Engineer: The target is an ImmA/IrrE family metallo-endopeptidase from Microbacteriaceae, possibly just one domain of it, and the binder is a nanobody. Numbering runs sequentially along each chain.

Target: MLELLRLASERGVTVHACHLPGDMLGCYEPGAERIWFDLRLTPHERRSVIAHELGHHHYGHRESTPRNERLANRYAARLLIDPEEYAQAERLYSEAEAIADELRVTVKIIESYRTLCLGPESMLRSA

Starting design: QVQLQESGGGLVQAGGSLRLSCAASGRTFDIIVMGWFRQAPGKEREFVAAINFLRRSTKYVDSVKGRFTISRDNSKNTVYLEMNSLKPEDTAVYYCGASIWNLKRPENPAAYQYWGQGTQVTVSS

Folding the sequences together gives this model.
Amino acid sequence: MLELLRLASERGVTVHACHLPGDMLGCYEPGAERIWFDLRLTPHERRSVIAHELGHHHYGHRESTPRNERLANRYAARLLIDPEEYAQAERLYSEAEAIADELRVTVKIIESYRTLCLGPESMLRSA
Amino acid sequence: QVQLQESGGGLVQAGGSLRLSCAASGRTFDIIVMGWFRQAPGKEREFVAAINFLRRSTKYVDSVKGRFTISRDNSKNTVYLEMNSLKPEDTAVYYCGASIWNLKRPENPAAYQYWGQGTQVTVSS
Repeated sequence: MLELLRLASERGVTVHACHLPGDMLGCYEPGAERIWFDLRLTPHERRSVIAHELGHHHYGHRESTPRNERLANRYAARLLIDPEEYAQAERLYSEAEAIADELRVTVKIIESYRTLCLGPESMLRSA
Repeated sequence: QVQLQESGGGLVQAGGSLRLSCAASGRTFDIIVMGWFRQAPGKEREFVAAINFLRRSTKYVDSVKGRFTISRDNSKNTVYLEMNSLKPEDTAVYYCGASIWNLKRPENPAAYQYWGQGTQVTVSS
């Protein structure tokens, strides 16, 4: 959590808590450079949501398209998951829920890690 | 998409100092960790030092602690390795690496996606 708040501060992004409407977990206000997260979130959910919204800031997103959501989730996974720790957890557990608990992230972040970050393309993005 | 260029290598007498620089260019905003590794002839590439921009932490191999300092210039995507009290055993090609992952153990070269071409450091007795 402190790491993410430092990153936000360095980028001129403020982070706020409130009661968000409906099932909304978080949002990012482009232009205002503000992140909001829902007060009902657990610590692991809060971490994951803030990292996701930082992804929208990182890529300069102004709307929530399916591609923009995938990019934000990928960014969040890179901030929250150490690949070596993931590999160790995967040797112990096969289910995404158990890995998410072990790594203290949401299942959504584990799913994003598996589909968007793993594989030769992710390791070869430098080329 | 990211290019790394080392500079500052050269020949120095034992006890001397050098400062290595690693300049990152291209799509550098994704980089979370930068590190220095070195390889002497006939040896494997060895971890020297790393800096994690998110954790605001540094790590060093024991043989260089107290002599080497890694630092970052936030106004540029440049990382430095200040090397003091150099010894002949510090002679190697020094490589800069960069990772887009938030590494807890930055010693593993397999965790780095981008590498520079290396700069030669030679310490004469």

How does the nanobody sit?

Analyst: Every structure and outcome here is computed, not measured. It lies against a mostly helical surface. In CDR1, Asp30 forms a salt bridge with target Arg78. In CDR2, Arg55 and Arg56 pair with target Glu3 and Glu10. In CDR3, Trp101 packs among target Arg78, Pro83, Tyr113 and Cys117, while Lys104 and Arg105 pair with target Glu85 and Glu84.

Engineer: CDR2's Leu54 rests on target Glu3, Leu7 and Leu79. What does L54P do?

Analyst: It is predicted to destabilize the complex severely, and no reliable binding arrangement emerges. Proline restricts the backbone and lacks an amide hydrogen, so it may distort the loop.

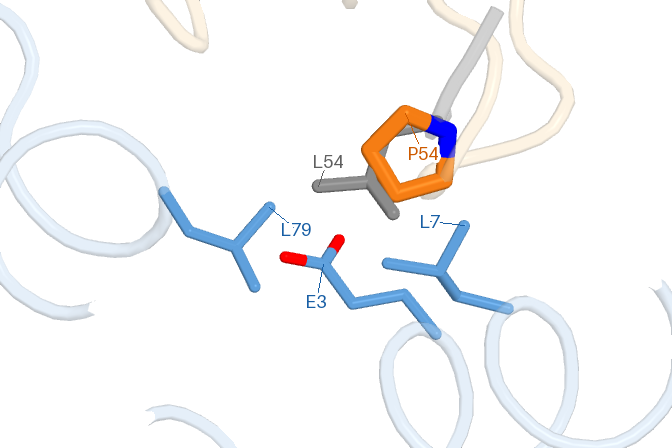
L54P beside target Glu3, Leu7 and Leu79, with the old side chain gray, the new one orange and target residues blue. Here and below, any dashes link polar atoms that lie close in one sampled model; only those that persist from model to model count as bonds in the text.

Engineer: And D30F/L54F/R55I? Besides the contacts we've covered, Asp30 hydrogen-bonds to target His58.

Analyst: That mutant is computed to be unfavorable. Phe30 still lies against target Arg78, Phe54 against Leu7 and Leu79, and Ile55 against Glu3, but the His58 bond and the salt bridges to Arg78 and Glu3 disappear. Losing those polar interactions may be the cost, though no substitution can be singled out.

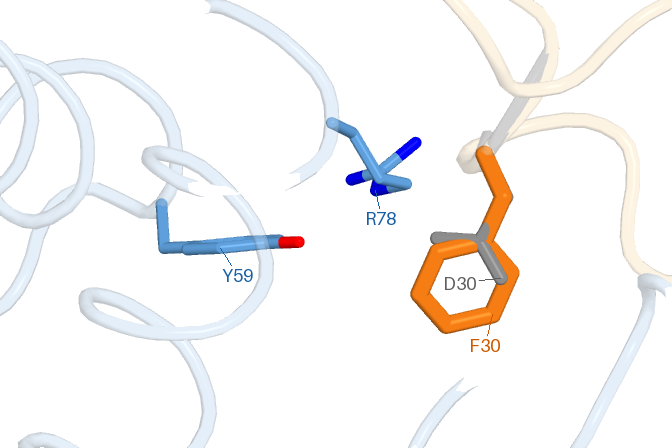
D30F near target Tyr59 and Arg78, with the old binder laid onto the new pose.

Engineer: Phe29 in CDR1 leans on target His58. What about F29Q?

Analyst: Computed binding goes up, making this the running best. Gln29 also leans on His58, so the contacts don't explain the gain. A polar side chain may simply suit this spot better.

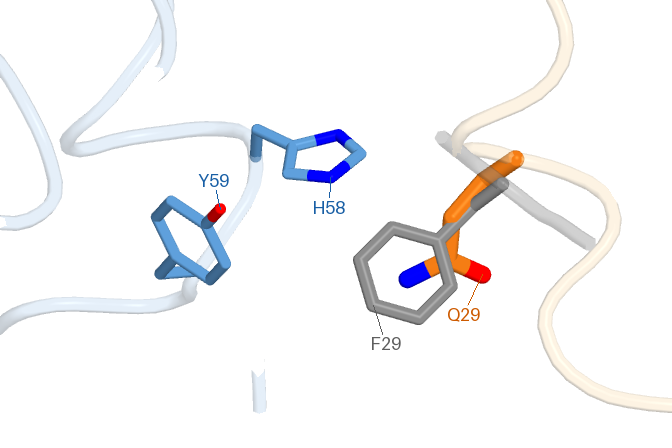
F29Q with target His58 and Tyr59.

Engineer: Next is L54V/R55F/I100V. Leu54 sits as before, Arg55 now only grazes target Glu3 and Arg6, and CDR3's Ile100 packs against target Arg78 with a backbone hydrogen bond.

Analyst: Together they are predicted to be helpful, and all carry forward. The binder shifts: Val54 covers target Leu7 and Leu79, Phe55 covers those and Glu3, and Val100 stays on Arg78. Binder Ile32 now reaches Arg78 too, while Asp30 loses its His58 bond. Better burial of the leucines could explain the gain, but the credit belongs to the set.

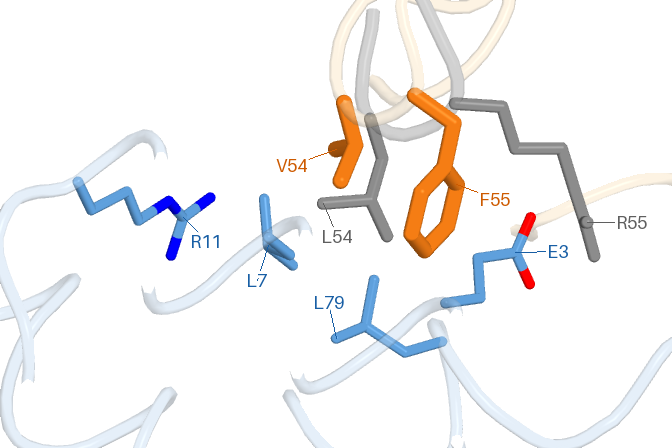
L54V/R55F near target Glu3, Leu7, Arg11 and Leu79, with the old binder laid onto the new pose.

Engineer: Ala110 in CDR3 just brushes target Ala127. Does A110N matter?

Analyst: It is predicted to be harmless, with no gain, so alanine stays. Asn110 makes no lasting contact and probably faces solvent.

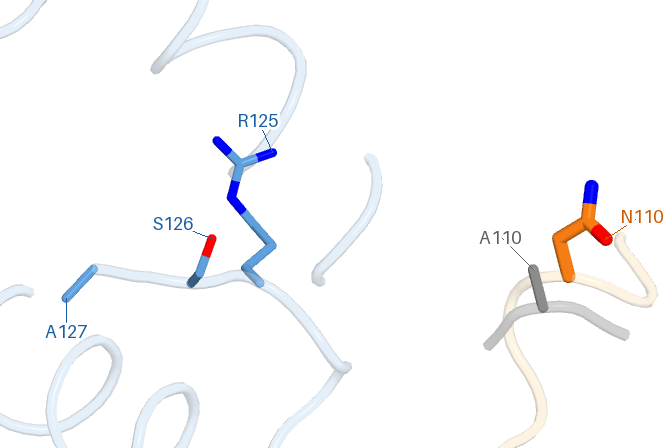
A110N near target Arg125, Ser126 and Ala127.

Engineer: How about R56S? Binder Arg56 is now only marginally in contact with target Glu10.

Analyst: Computed binding holds about level, and the running best stands. Ser56 has no stable partner, suggesting that the arginine contributes little in this pose.

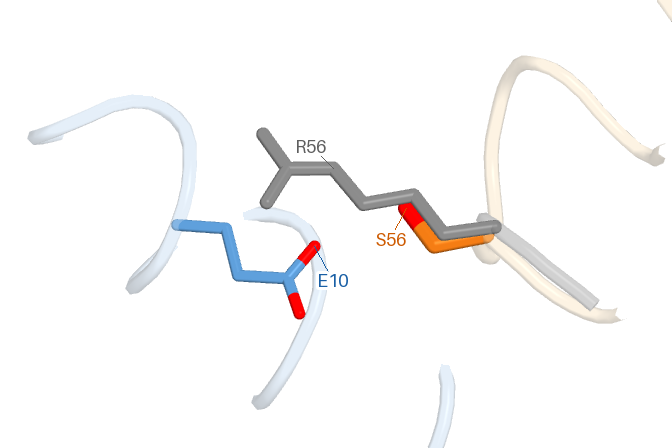
R56S beside target Glu10.

Engineer: Binder Phe55 spans target Glu3, Leu7 and Leu79. What happens with F55L?

Analyst: Computed binding goes down. Leu55 touches only Glu3, apparently giving up the ring's coverage of the leucines without offering the glutamate a polar partner.

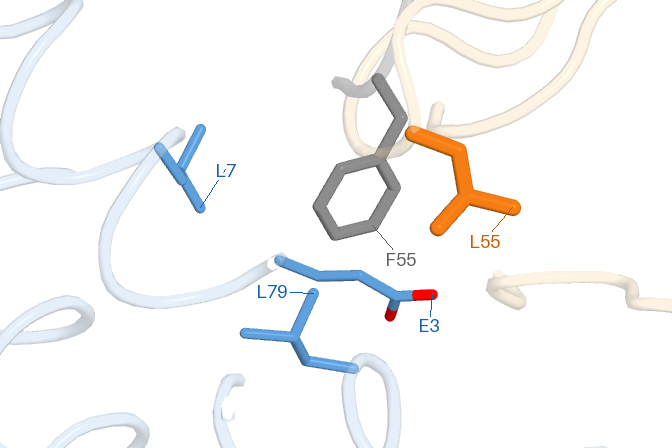
F55L with target Glu3, Leu7 and Leu79.

Engineer: Binder Arg105 has its salt bridge to target Glu84. And R105V?

Analyst: The substitution is predicted to be harmful. Val105 merely skims target Asp82. A short, uncharged side chain cannot pair with Glu84, which likely accounts for the drop.

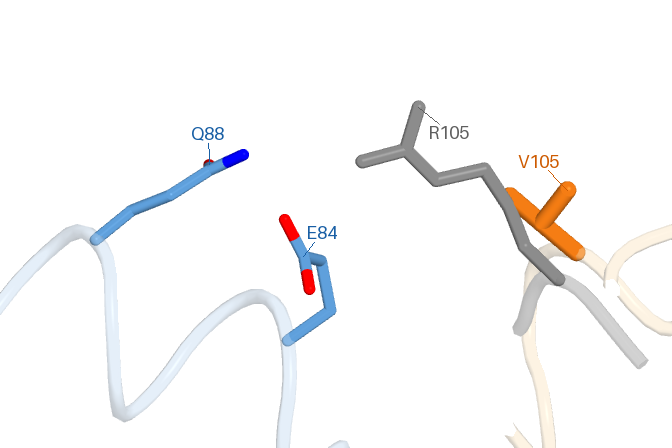
R105V near target Glu84 and Gln88.

Engineer: CDR1's Ile32 packs against target Arg78. How does I32D fare?

Analyst: It is computed to be strongly unfavorable, leaving no trustworthy pose. Aspartate might seem a natural partner for arginine, but this position probably needs nonpolar packing, and burying a charge is costly.

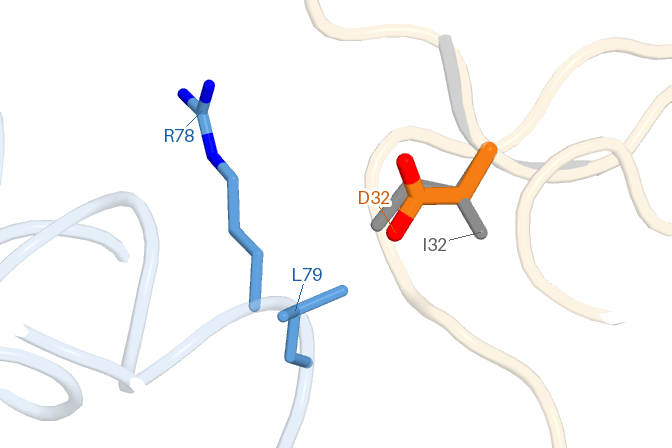
I32D near target Arg78 and Leu79, with the mutant laid onto the earlier design's pose.

Engineer: Consider W101F/N102E/Y114F. Binder Trp101 has its original partners plus target Leu116. Asn102 hydrogen-bonds to the backbone of target Arg78 and Leu79, and Tyr114 has no consistent contact.

Analyst: This mutant is predicted to destabilize the complex. The pose moves, Phe101 keeps the ring's partners except Leu116, and Phe114 stays clear of the target. Glu102 retains the backbone bond to Arg78 but loses the bond to Leu79. Glutamate cannot donate a side-chain hydrogen bond as asparagine does, making it a suspect, though this mutant alone cannot assign blame.

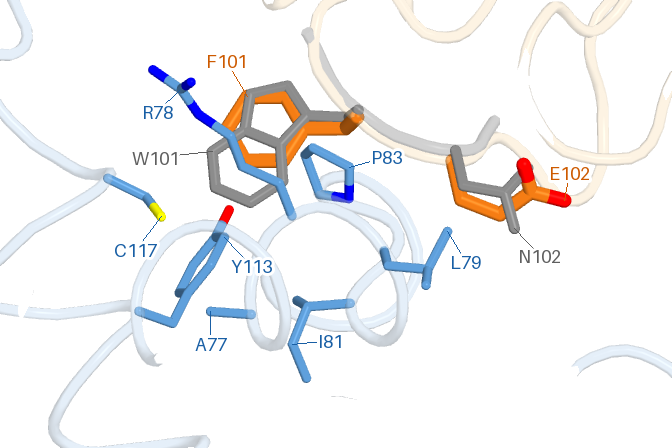
W101F/N102E amid target Ala77, Arg78, Leu79, Ile81, Pro83, Tyr113 and Cys117.

Engineer: Binder Val100 lies against target Arg78. What comes of V100Q?

Analyst: Computed binding is essentially unchanged, so valine remains. Gln100 keeps the packing and adds a hydrogen bond to Arg78, which may only repay the cost of shedding water.

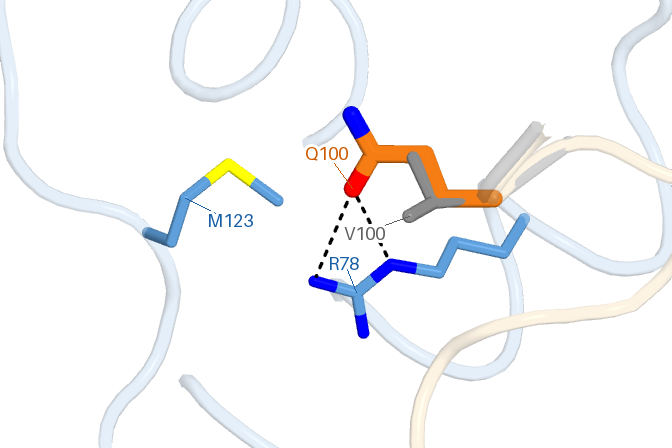
V100Q with target Arg78 and Met123.

Engineer: What about P109V/A110Q/Q113M in CDR3? Pro109 and Ala110 graze target Ala127, and binder Gln113 rests on target Met123.

Analyst: The set is predicted to be neutral and isn't kept. None of the new residues holds a contact, so the target's C-terminal tail seems to offer little grip here.

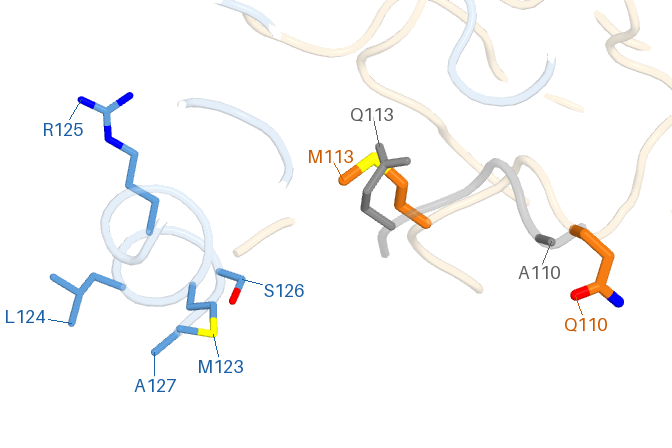
Q113M and A110Q near target Met123, Leu124, Arg125, Ser126 and Ala127.

Engineer: And A110V, at that same light contact with target Ala127?

Analyst: Computed binding hardly moves, and the running best is unchanged. Val110 finds no steady partner either, consistent with a position outside the working interface.

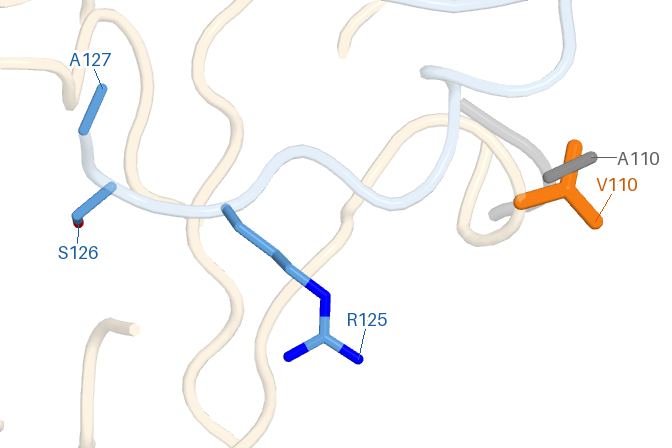
A110V near target Arg125, Ser126 and Ala127.

Engineer: What does W101F do alone? Binder Trp101 touches target Arg78, Pro83, Tyr113, Leu116 and Cys117.

Analyst: It is predicted to stabilize the complex and joins the running best. Phe101 keeps all but Leu116. Elsewhere, binder Asp30 gains a salt bridge to target Arg74, and binder Arg27 bonds to the backbone of target Met123. The smaller ring may let the binder settle better. This also points to N102E, Y114F or their combination with Phe101 as the earlier problem.

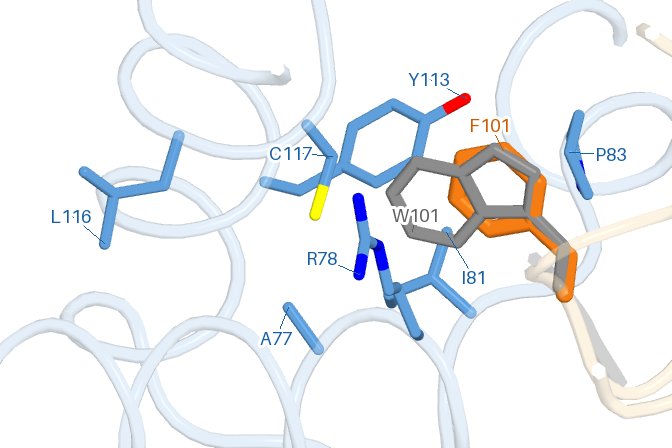
W101F amid target Ala77, Arg78, Ile81, Pro83, Tyr113, Leu116 and Cys117.

Engineer: Thr28 in CDR1 has no regular contact with the target. Does T28S change anything?

Analyst: It is predicted to be harmless but no better, so threonine stays. Ser28 is also out of contact, presumably leaving the lost methyl group unimportant.

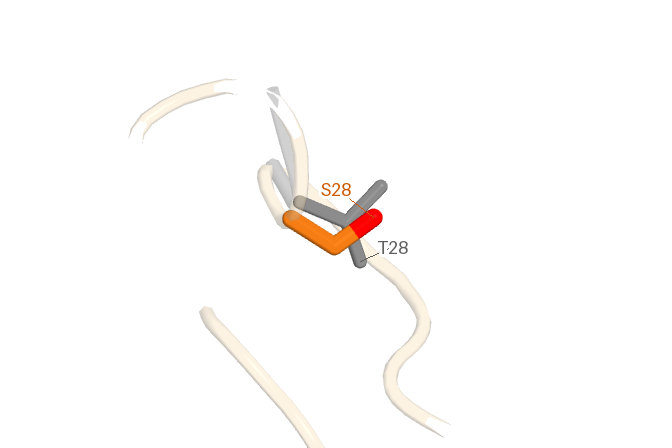
T28S, with no target residue close enough to be drawn.

Engineer: Binder Phe55 still covers target Glu3, Leu7 and Leu79. What about F55K?

Analyst: It is computed to be favorable and becomes the running best. Lys55 forms a salt bridge with Glu3. Binder Arg56 regains its bridge to target Glu10, and binder Asn102 hydrogen-bonds to Glu3, while Val54 trades Leu7 for Glu3. This polar network seems to outweigh the lost packing, a compensation Leu55 could not offer.

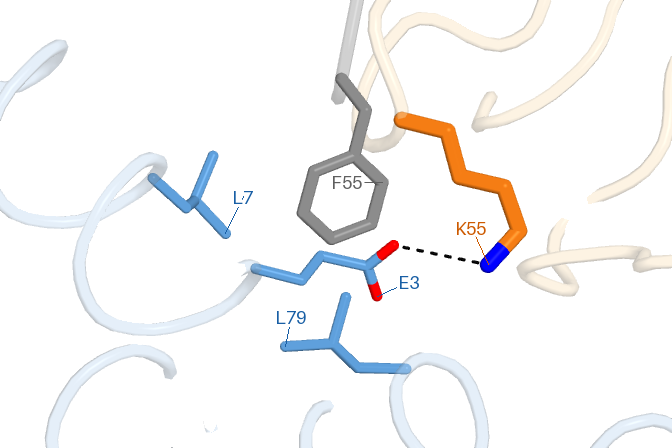
F55K with target Glu3, Leu7 and Leu79.

Engineer: CDR3's Leu103 lightly touches target Asp82 and Pro83. How does L103R turn out?

Analyst: Computed binding goes down, so leucine stays. Arg103 forms salt bridges with target Asp82 and Glu84 and packs against Pro83, so its contacts don't explain the loss. It might crowd the positive charges of binder Lys104 and Arg105.

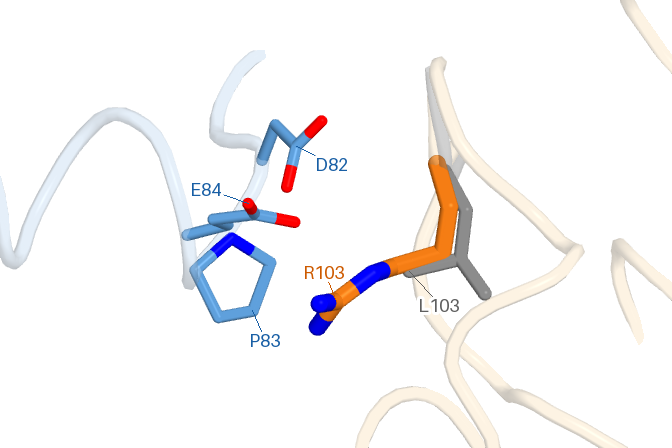
L103R with target Asp82, Pro83 and Glu84.

Engineer: Which design comes out best overall?

Analyst: The one carrying F29Q/L54V/R55K/I100V/W101F. Its predicted binding is far better than the starting design's, and its interface is modelled with confidence.

Final design: QVQLQESGGGLVQAGGSLRLSCAASGRTQDIIVMGWFRQAPGKEREFVAAINFVKRSTKYVDSVKGRFTISRDNSKNTVYLEMNSLKPEDTAVYYCGASVFNLKRPENPAAYQYWGQGTQVTVSS

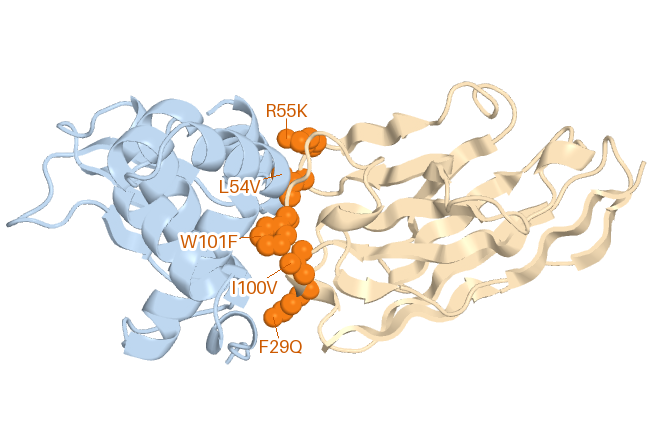
The whole final complex, with the target pale blue, the binder pale orange and side chains that differ from the start as orange spheres.

Engineer: So what does this target want from a binder?

Analyst: The predictions favor a core around target Arg78 and Leu79. Binder Phe101 fits among target Arg78, Pro83, Tyr113 and Cys117 and is preferred to tryptophan. Binder Asn102 bonds to the target backbone, Asp30 pairs with Arg78, and nonpolar Val54 covers Leu79, though none of these three is shown on its own to be the best choice. Position 100 accepts valine or glutamine, and position 29, beside target His58 and Tyr59, prefers glutamine to phenylalanine.

Around that core, they favor well-placed positive charges: binder Lys55 for target Glu3 and Arg105 for target Glu84, alongside Lys104's pairing with target Glu85. Binder positions 28, 109, 110 and 113 appear to offer little. The substitutions to avoid are proline at 54, aspartate at 32, leucine at 55, valine at 105 and arginine at 103, where even extra salt bridges come with weaker predicted binding.